# Mutating a minibinder against a Desulfitibacter protein

The target is a ribosomal protein eL8/eL30/eS12/Gadd45 domain-containing protein from Desulfitibacter, possibly a single domain of it.

Target sequence: MNENDVYNYLGIAQRAGKIVSGENTLLSKGNFNRYMLLVIATDASEAVKKRFVNKAINNKVEYLLFGDKEKLGLSIGKSPRTVLALIDRNLSQKIEELIGGEV

Starting minibinder: MEKPKKMSKEDFEYKKQVYEHFKSLDPKRPYSKFIYKQFKLFIYETYKKFKKKGIKLTEEEKELFKKMLELLKEMKEKLKKQ

A model of the two together, with the target as the first chain:
């Protein structure tokens, strides 16, 4: 698996309007269960990881610990991001296949 | 704020909650490599943090880690059979 492929798909998803990013935005934008995949930076604080992992589990949203804040932000043309959410099933599935090694 | 040298009660309950989540996934279904890798990463980061910080595990923490490792082994075995 090439890490850059995941970042490239995140960029595609952002340009398609399928990314919600930022801790406050994700917590404030209504139903959390609308997200198909939550991506949490591996260098996020333990408090942030706990908060969003718990939220994902409680809302039956899949999550992924991946990359770092700076690269996640860069992939979608923004400042560092600790957390992103995909709202598109097909793009989420492709990312999961890349991480799991199913091509 | 400094990371605790000993796992707090809240951190322990969080780790247990994540374990219960992964345990609740139907063991009769094939596990995806994605799910296995996510759980493996969770276990590894938890263990590395305790080992690096010199945290001594309580008996409850030891038992939880034993259960996590057993579940991970079951996931790996089922992935081989797919």
């Amino acid at each position: 698996m090439n890490e850059n492929d995941v970042y490239n798909y995140l960029g595609i998803a952002q340009r398609a309007g399928k990314i919600v990013s930022g801790e406050n935005t994700l917590l404030s934008k209504g139903n959390f269960n609308r997200y198909m995949l939550l991506v949490i930076a591996t260098d996020a604080s333990e408090a942030v990881k706990k908060r969003f992992v718990n939220k994902a589990i409680n809302n039956k949203v899949e999550y992924l610990l991946f990359g770092d804040k700076e690269k996640l932000g860069l992939s979608i043309g923004k400042s560092p991001r600790t957390v992103l959410a995909l709202i598109d099933r097909n793009l989420s599935q492709k990312i999961e296949e890349l991480i799991g090694g199913e091509v | 704020m400094e990371k605790p040298k000993k796992m707090s009660k809240e951190d322990f309950e969080y780790k247990k909650q994540v374990y219960e989540h992964f345990k609740s996934l139907d063991p009769k279904r094939p596990y995806s490599k994605f799910i296995y890798k996510q759980f493996k990463l969770f276990i590894y980061e938890t263990y590395k943090k305790f080992k690096k910080k010199g945290i001594k595990l309580t008996e409850e923490e030891k038992e939880l880690f034993k259960k996590m490792l057993e579940l991970l082994k079951e996931m790996k075995e089922k992935l081989k059979k797919q």

All structures and binding outcomes here are computed predictions, not measurements.

## Contacts along both binder helices

Following Tyr14His + Lys33Gln + Lys37His, the target is predicted to be bound less well than by the starting design, our initial template. In that template, first-helix Tyr14 rests on the target's Lys50, Val53 and Asn54. On the second helix, Lys33 touches target Gly100 and Lys37 hydrogen-bonds to the backbone of target Ile99. The candidate has no reliable pose, and no single mutation can be blamed.

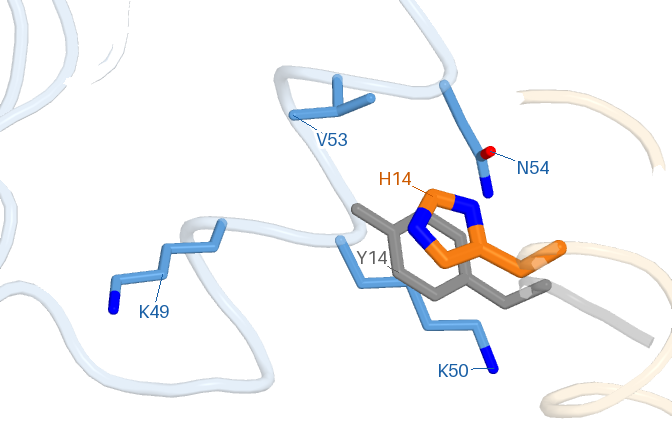
Tyr14His near target Lys50, Val53 and Asn54, with the old side chain gray, the new one orange and target residues blue. These views use one predicted model apiece and draw its polar contacts as dashes; the text follows the consensus of the predictions, so the two can differ.

Per the model, Glu10Asp + Lys33Arg probably boosts affinity. First-helix position 10 only grazes target Lys50 with either acid. Arg33 keeps the contact with target Gly100 and adds a hydrogen bond to its backbone, while the binder's loop residue Arg29 gains a salt bridge to target Glu62. Arginine's reach and hydrogen-bond donors may help, although the mutations are not tested separately. Both enter the template.

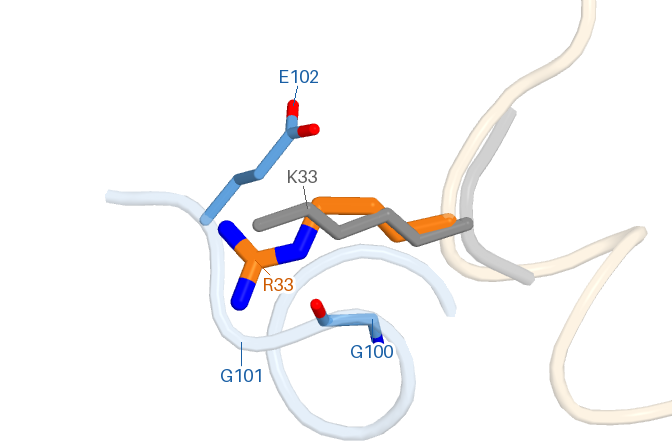
Lys33Arg beside target Gly100, Gly101 and Glu102.

The predicted effect of Asp11Ala on target engagement is a reduction relative to the template. First-helix Asp11 has mixed surroundings: it forms a salt bridge with target Lys50 but lies near the like-charged target Glu46. Alanine removes attraction and repulsion together, and no dependable pose emerges. The bridge may be worth having in this template.

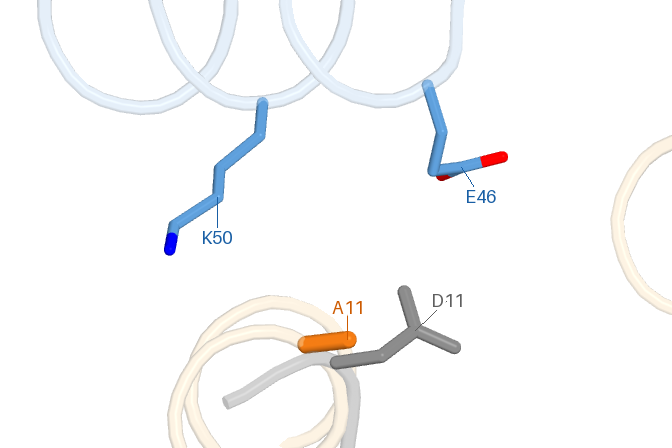
Asp11Ala with target Glu46 and Lys50.

The Val18His + Phe34Ile form of the binder is expected to grip the target far less tightly. First-helix Val18 skims the target's Val53, Ile57 and Tyr63, while second-helix Phe34 lies against its Glu96 and Ile99. The model cannot place this candidate with confidence. A polar ring facing a greasy patch could be responsible, as could the loss of phenylalanine's broad face.

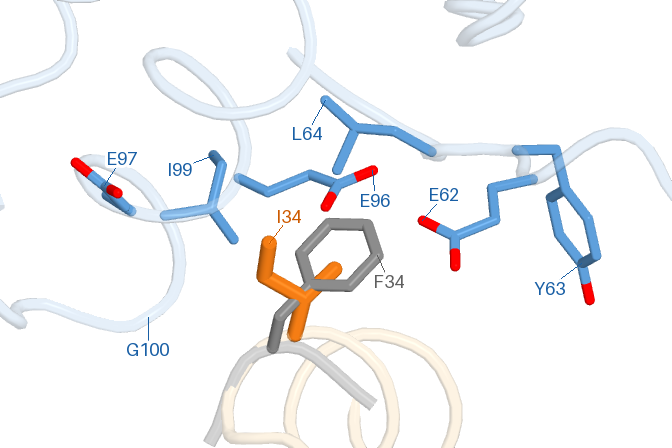
Phe34Ile, laid onto the earlier design's pose, near target Leu64, Glu96 and Ile99.

Following Tyr14Lys + Leu41Val + Lys49Tyr, predicted binding is much weaker. In the template, Tyr14 covers target Lys50 and Val53. On the second helix, Leu41 meets target Leu65, and the binder's Lys49 pairs with target Glu46. Lysine at 14 would put a positive charge beside target Lys50, and valine shortens a hydrophobic side chain, but without a trustworthy pose these remain guesses.

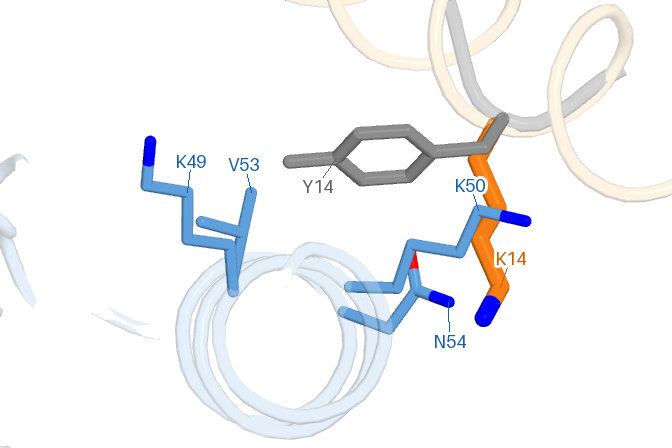
Tyr14Lys, laid onto the earlier design's pose, near target Lys49, Lys50, Val53 and Asn54.

## The target helix from Glu46 to Ile57 and the neighboring strand

Per the model, Lys15Arg + Lys49Tyr probably raises affinity. First-helix Arg15 preserves the salt bridge to target Glu46, while Tyr49 trades its predecessor's bridge for packing against that glutamate. Binder Tyr31 also gains contact with target Gln93 and Glu96. One reading is that Glu46 needs only one positive partner. Both mutations join the template, and Lys49Tyr seems unlikely to explain the previous candidate's loss by itself.

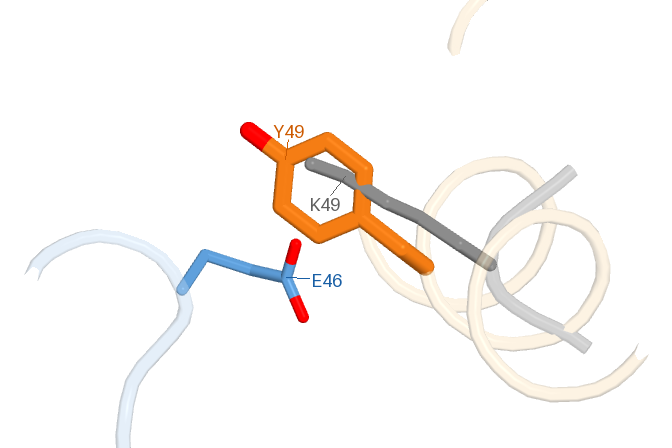
Lys49Tyr next to target Glu46.

Tyr14Leu alone sharply reduces predicted engagement. Leucine still touches target Lys50 and Val53 but no longer reaches target Asn54, and binder Asp11 loses its bridge to Lys50. Binder Gln17 gains a hydrogen bond to Asn54 and binder Phe42 meets target Leu65, apparently without compensating. In this template, the smaller side chain seems to leave too much of the target helix uncovered.

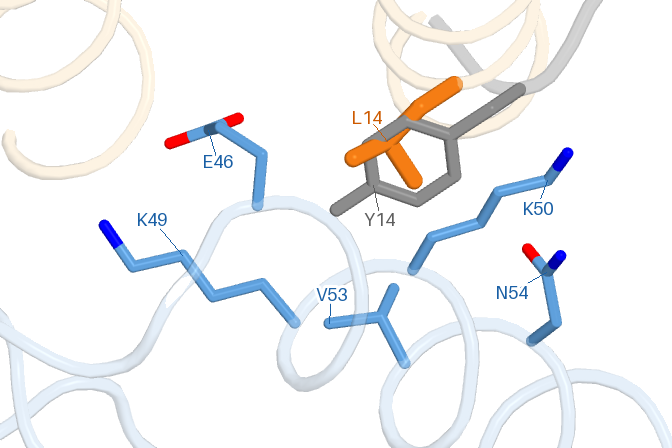
Tyr14Leu with target Lys50, Val53 and Asn54.

The Leu41Glu form is predicted to hold the target less tightly. Glutamate still lies against Leu65 on the target's strand, but it brings a charge to a hydrophobic neighbor, which probably costs favorable contact with water. Farther away, binder Arg29 loses its salt bridge to target Glu62. A contact can survive a mutation and still become chemically less suitable.

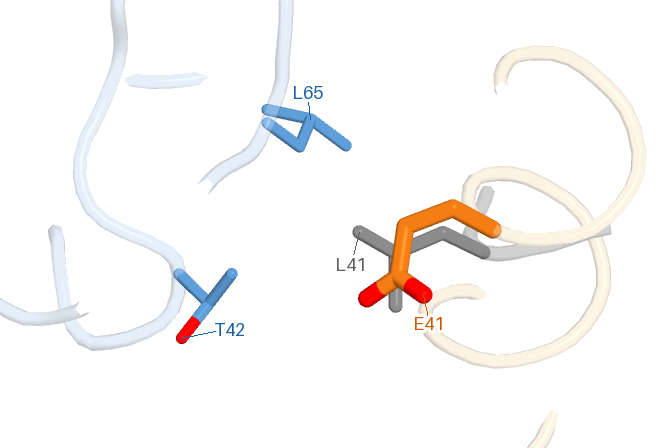
Leu41Glu near target Thr42 and Leu65.

Following Arg15Phe + His21Val + Arg29Tyr, the target is expected to be bound far more weakly. The template's Arg15 and Arg29 form salt bridges with target Glu46 and Glu62, respectively, and first-helix His21 leans on target Ile57. Neither aromatic replacement can supply a positive charge, and valine has less reach than histidine. No convincing pose remains to separate these effects.

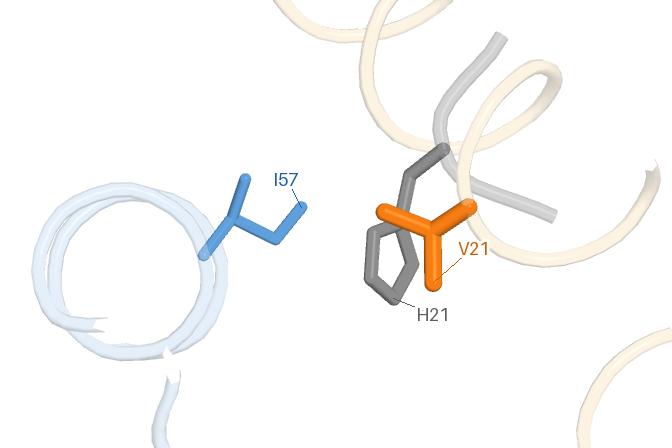
His21Val beside target Ile57.

Per the model, Tyr14Leu + Glu45Ser probably lowers affinity a great deal. Leu14 again misses target Asn54. Second-helix Glu45 gives up a salt bridge to the target's Lys49, leaving a short serine that only brushes the surface, and binder Tyr31 parts from target Gln93. Since Tyr14Leu alone already causes a large predicted loss, the serine's share is unclear.

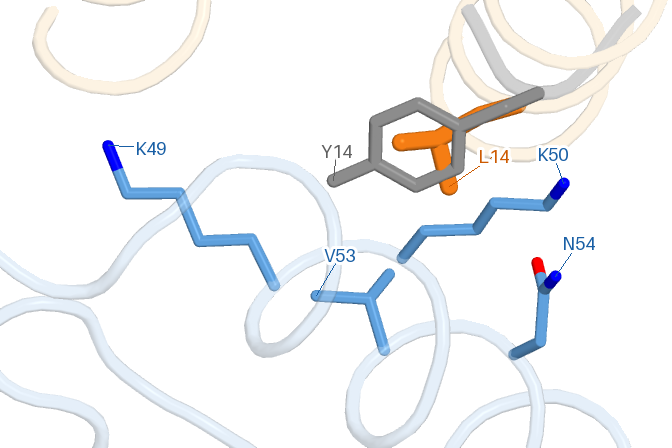
Tyr14Leu near target Lys49, Lys50, Val53 and Asn54.

With Asp11Gly, predicted engagement is comparable to the template's. The bridge to target Lys50 disappears, and glycine hardly touches target Glu46. Binder Asp10 now meets target Glu46 and Ala47, and binder Glu13 meets Lys50. Meanwhile, the binder's Phe22, Arg29 and Tyr31 lose contact with the target's Tyr63, Glu62 and Gln93, respectively. Gains and losses appear to cancel, so the template keeps Asp11.

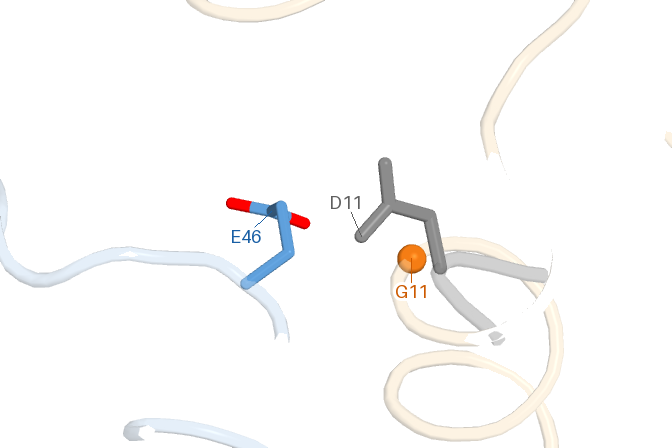
Asp11Gly near target Glu46, with the old binder laid onto the new pose.

The Tyr14Leu + Phe34Ile form is modelled to grip much less tightly. It removes the aromatic rings that cover target Lys50, Val53 and Asn54 on one side and target Leu64, Glu96 and Ile99 on the other. Unlike Tyr14Leu alone, it yields no reliable pose, which suggests that Phe34 helps seat the binder.

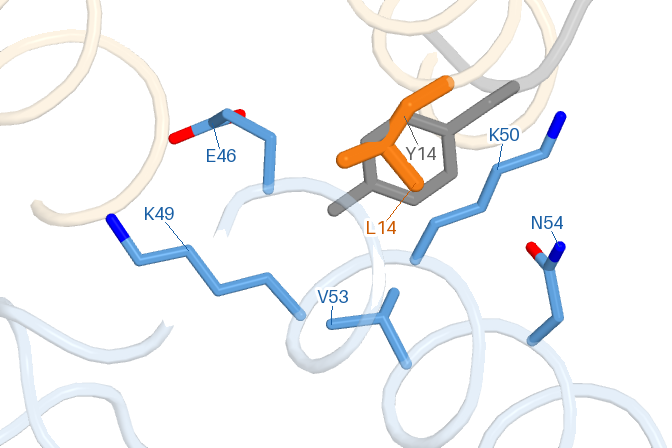
Tyr14Leu with target Glu46, Lys50, Val53 and Asn54.

Following Tyr14Leu + Gln17Met + Ile35His, the target is predicted to be bound better. Leu14 contacts the target's Lys49, Lys50 and Val53. Where first-helix Gln17 only grazed target Asn54, Met17 stretches across Lys50, Val53, Asn54 and Ile57. Second-helix His35 hydrogen-bonds to target Glu62, which isoleucine's side chain could not do.

The surrounding contacts shift too. Binder Asp10 settles against target Glu46, Ala47 and Lys50, while binder Asp11 and Arg29 lose their salt bridges and Phe22 leaves target Tyr63. Methionine plausibly covers the surface that leucine leaves open, though His35 may share the credit. All three mutations enter the template.

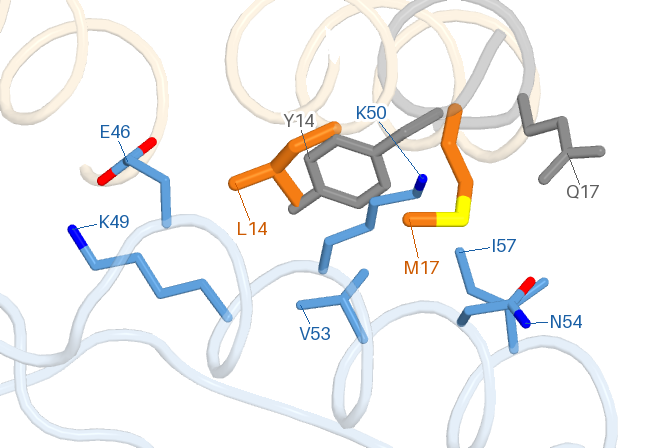
Tyr14Leu + Gln17Met along target Lys49, Lys50, Val53, Asn54 and Ile57.

## Side chains around Lys50, Ile57 and Ile99 of the target

Per the model, Asp10Glu + Met17Gln + Phe42Ala probably weakens binding greatly. Glu10 still touches target Lys50 but loses the salt bridge and the contacts with target Glu46 and Ala47. Gln17 keeps only target Ile57 from methionine's patch, adding a hydrogen bond to target Asn58. Second-helix Ala42 falls short of target Leu65, and binder Glu13 loses its bridge to Lys50. Any of these losses could contribute.

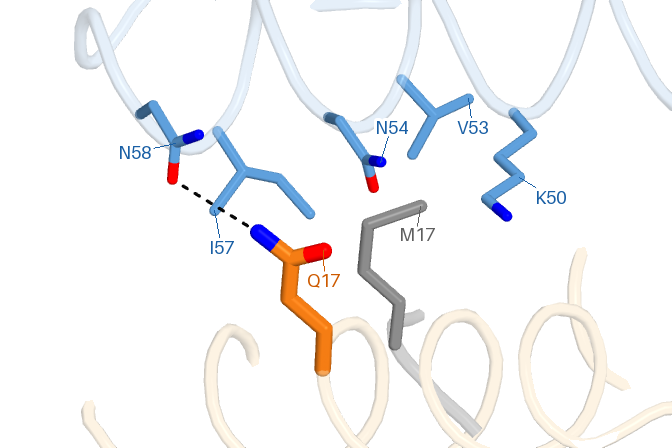
Met17Gln near target Lys50, Val53, Asn54, Ile57 and Asn58.

Met17Glu by itself greatly reduces predicted engagement. Glutamate merely skims target Asn54, abandoning Lys50, Val53 and Ile57. Binder Asp10 also loses contact with target Glu46 and Ala47, and binder Glu13 no longer rests on Lys50. This single mutation shows that position 17 matters in this template, probably because a flexible nonpolar chain suits valine and isoleucine better than a charged one does.

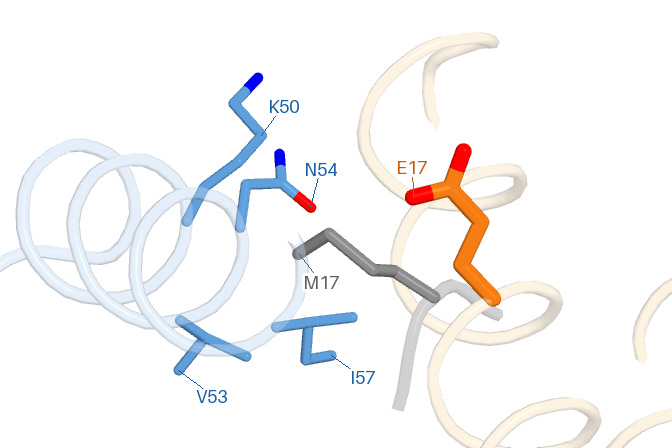
Met17Glu with target Lys50, Val53, Asn54 and Ile57.

The His21Gly + Lys37Gln form is expected to grip less tightly. His21 lies on target Ile57 and hydrogen-bonds to target Tyr63, whereas glycine makes no lasting contact and may loosen the helix. Gln37 keeps lysine's contact with target Ile99 and adds Gly100. The contacts point toward position 21 as the cause, but the pair is not separated.

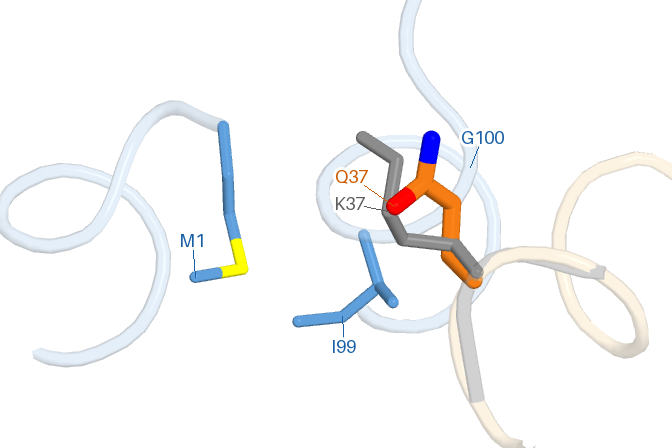
Lys37Gln near target Met1, Ile99 and Gly100.

## The binder's first helix beside target Glu46 and Lys50

Following Asp10Tyr, predicted binding is weaker. Tyrosine still touches target Ala47 and Lys50, but it cannot form aspartate's salt bridge to that lysine and no longer meets target Glu46. Binder Glu13 also stops resting on Lys50. The added bulk seems a poor substitute for a well-placed negative charge.

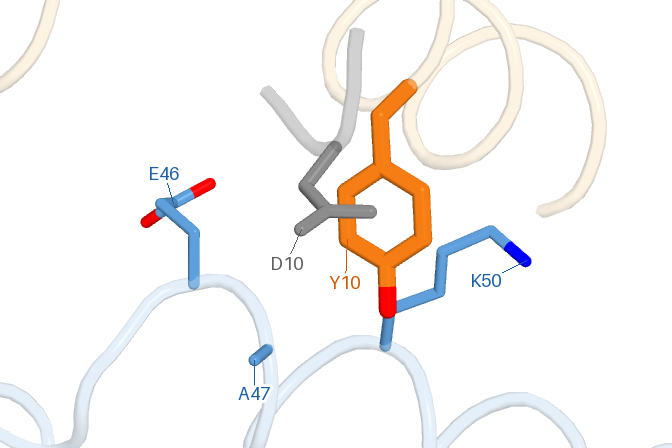
Asp10Tyr beside target Glu46, Ala47 and Lys50.

Per the model, Asp10Arg + Phe22Tyr probably lowers affinity. Arg10 touches only target Lys50, replacing a salt bridge with a meeting of positive charges. First-helix position 22 grazes target Tyr63 with either ring. On the second helix, Gln38 moves its hydrogen bond from the backbone of target Tyr63 to that of Leu65, Leu41 gains contact with Leu65, and Lys37 leaves target Ile99. The charge reversal is the likelier cause, in keeping with Asp10Tyr.

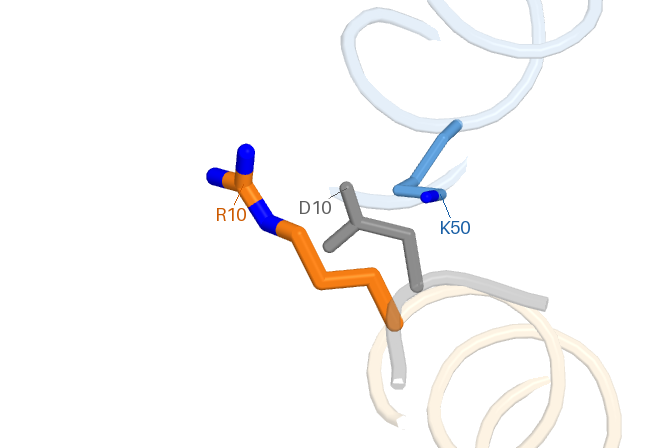
Asp10Arg near target Lys50, with the old binder laid onto the new pose.

Asp11Gly, made on the current template, greatly improves predicted engagement and is kept. Here Asp11 has no bridge to target Lys50, which pairs with binder Asp10 and Glu13, yet it still sits close to the like-charged target Glu46. Glycine only grazes Glu46 and presumably relieves that repulsion at little cost. This would explain why removing the aspartate brought no predicted gain earlier, when it still had a salt bridge to lose.

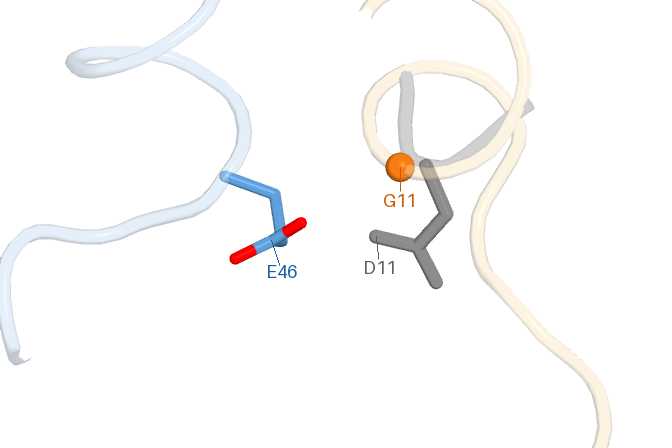
Asp11Gly next to target Glu46.

## The complex as a whole

The best design carries Glu10Asp + Asp11Gly + Tyr14Leu + Lys15Arg + Gln17Met + Lys33Arg + Ile35His + Lys49Tyr. It is predicted to bind far better than the starting design, and its interface is modelled with confidence.

Its sequence: MEKPKKMSKDGFELRKMVYEHFKSLDPKRPYSRFHYKQFKLFIYETYKYFKKKGIKLTEEEKELFKKMLELLKEMKEKLKKQ

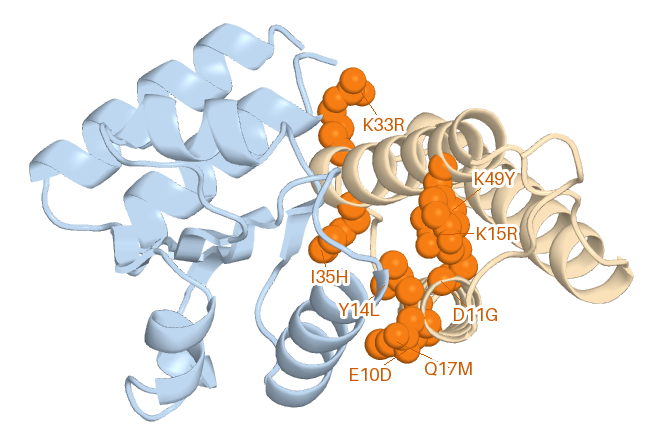
The whole final complex, with the target pale blue, the binder pale orange and side chains that differ from the start as orange spheres.

Along the target helix from Glu46 to Ile57, the predictions favor matched charges beside a nonpolar patch. Binder Asp10 and Glu13 pair with target Lys50, while binder Arg15 and Tyr49 meet target Glu46. Once Lys50 has those partners, glycine is preferred to an acid at position 11. Leu14 and Met17 cover the surface around target Val53, but leucine is favored over tyrosine only in the company of Met17 and His35. Binder His21 spans target Ile57 and Tyr63.

On the binder's second helix, the predictions favor arginine at 33 reaching the target's tail around Gly100 and Glu102, an aromatic ring at 34 against target Ile99, and a hydrogen-bonding side chain at 35 for target Glu62. Hydrophobic residues suit 41 and 42, with Phe42 on target Leu65 and Leu41 now on target Met1. Apart from position 41, these preferences rest on combined mutations and are less certain.

The predictions disfavor glutamate at 17 or 41, losing the acid at 10, and an unpaired acid near target Glu46. They also argue against shrinking the side chains at 21, 34 and 42, though only in combination with other mutations, and against shrinking Tyr14 unless a neighbor covers the exposed surface.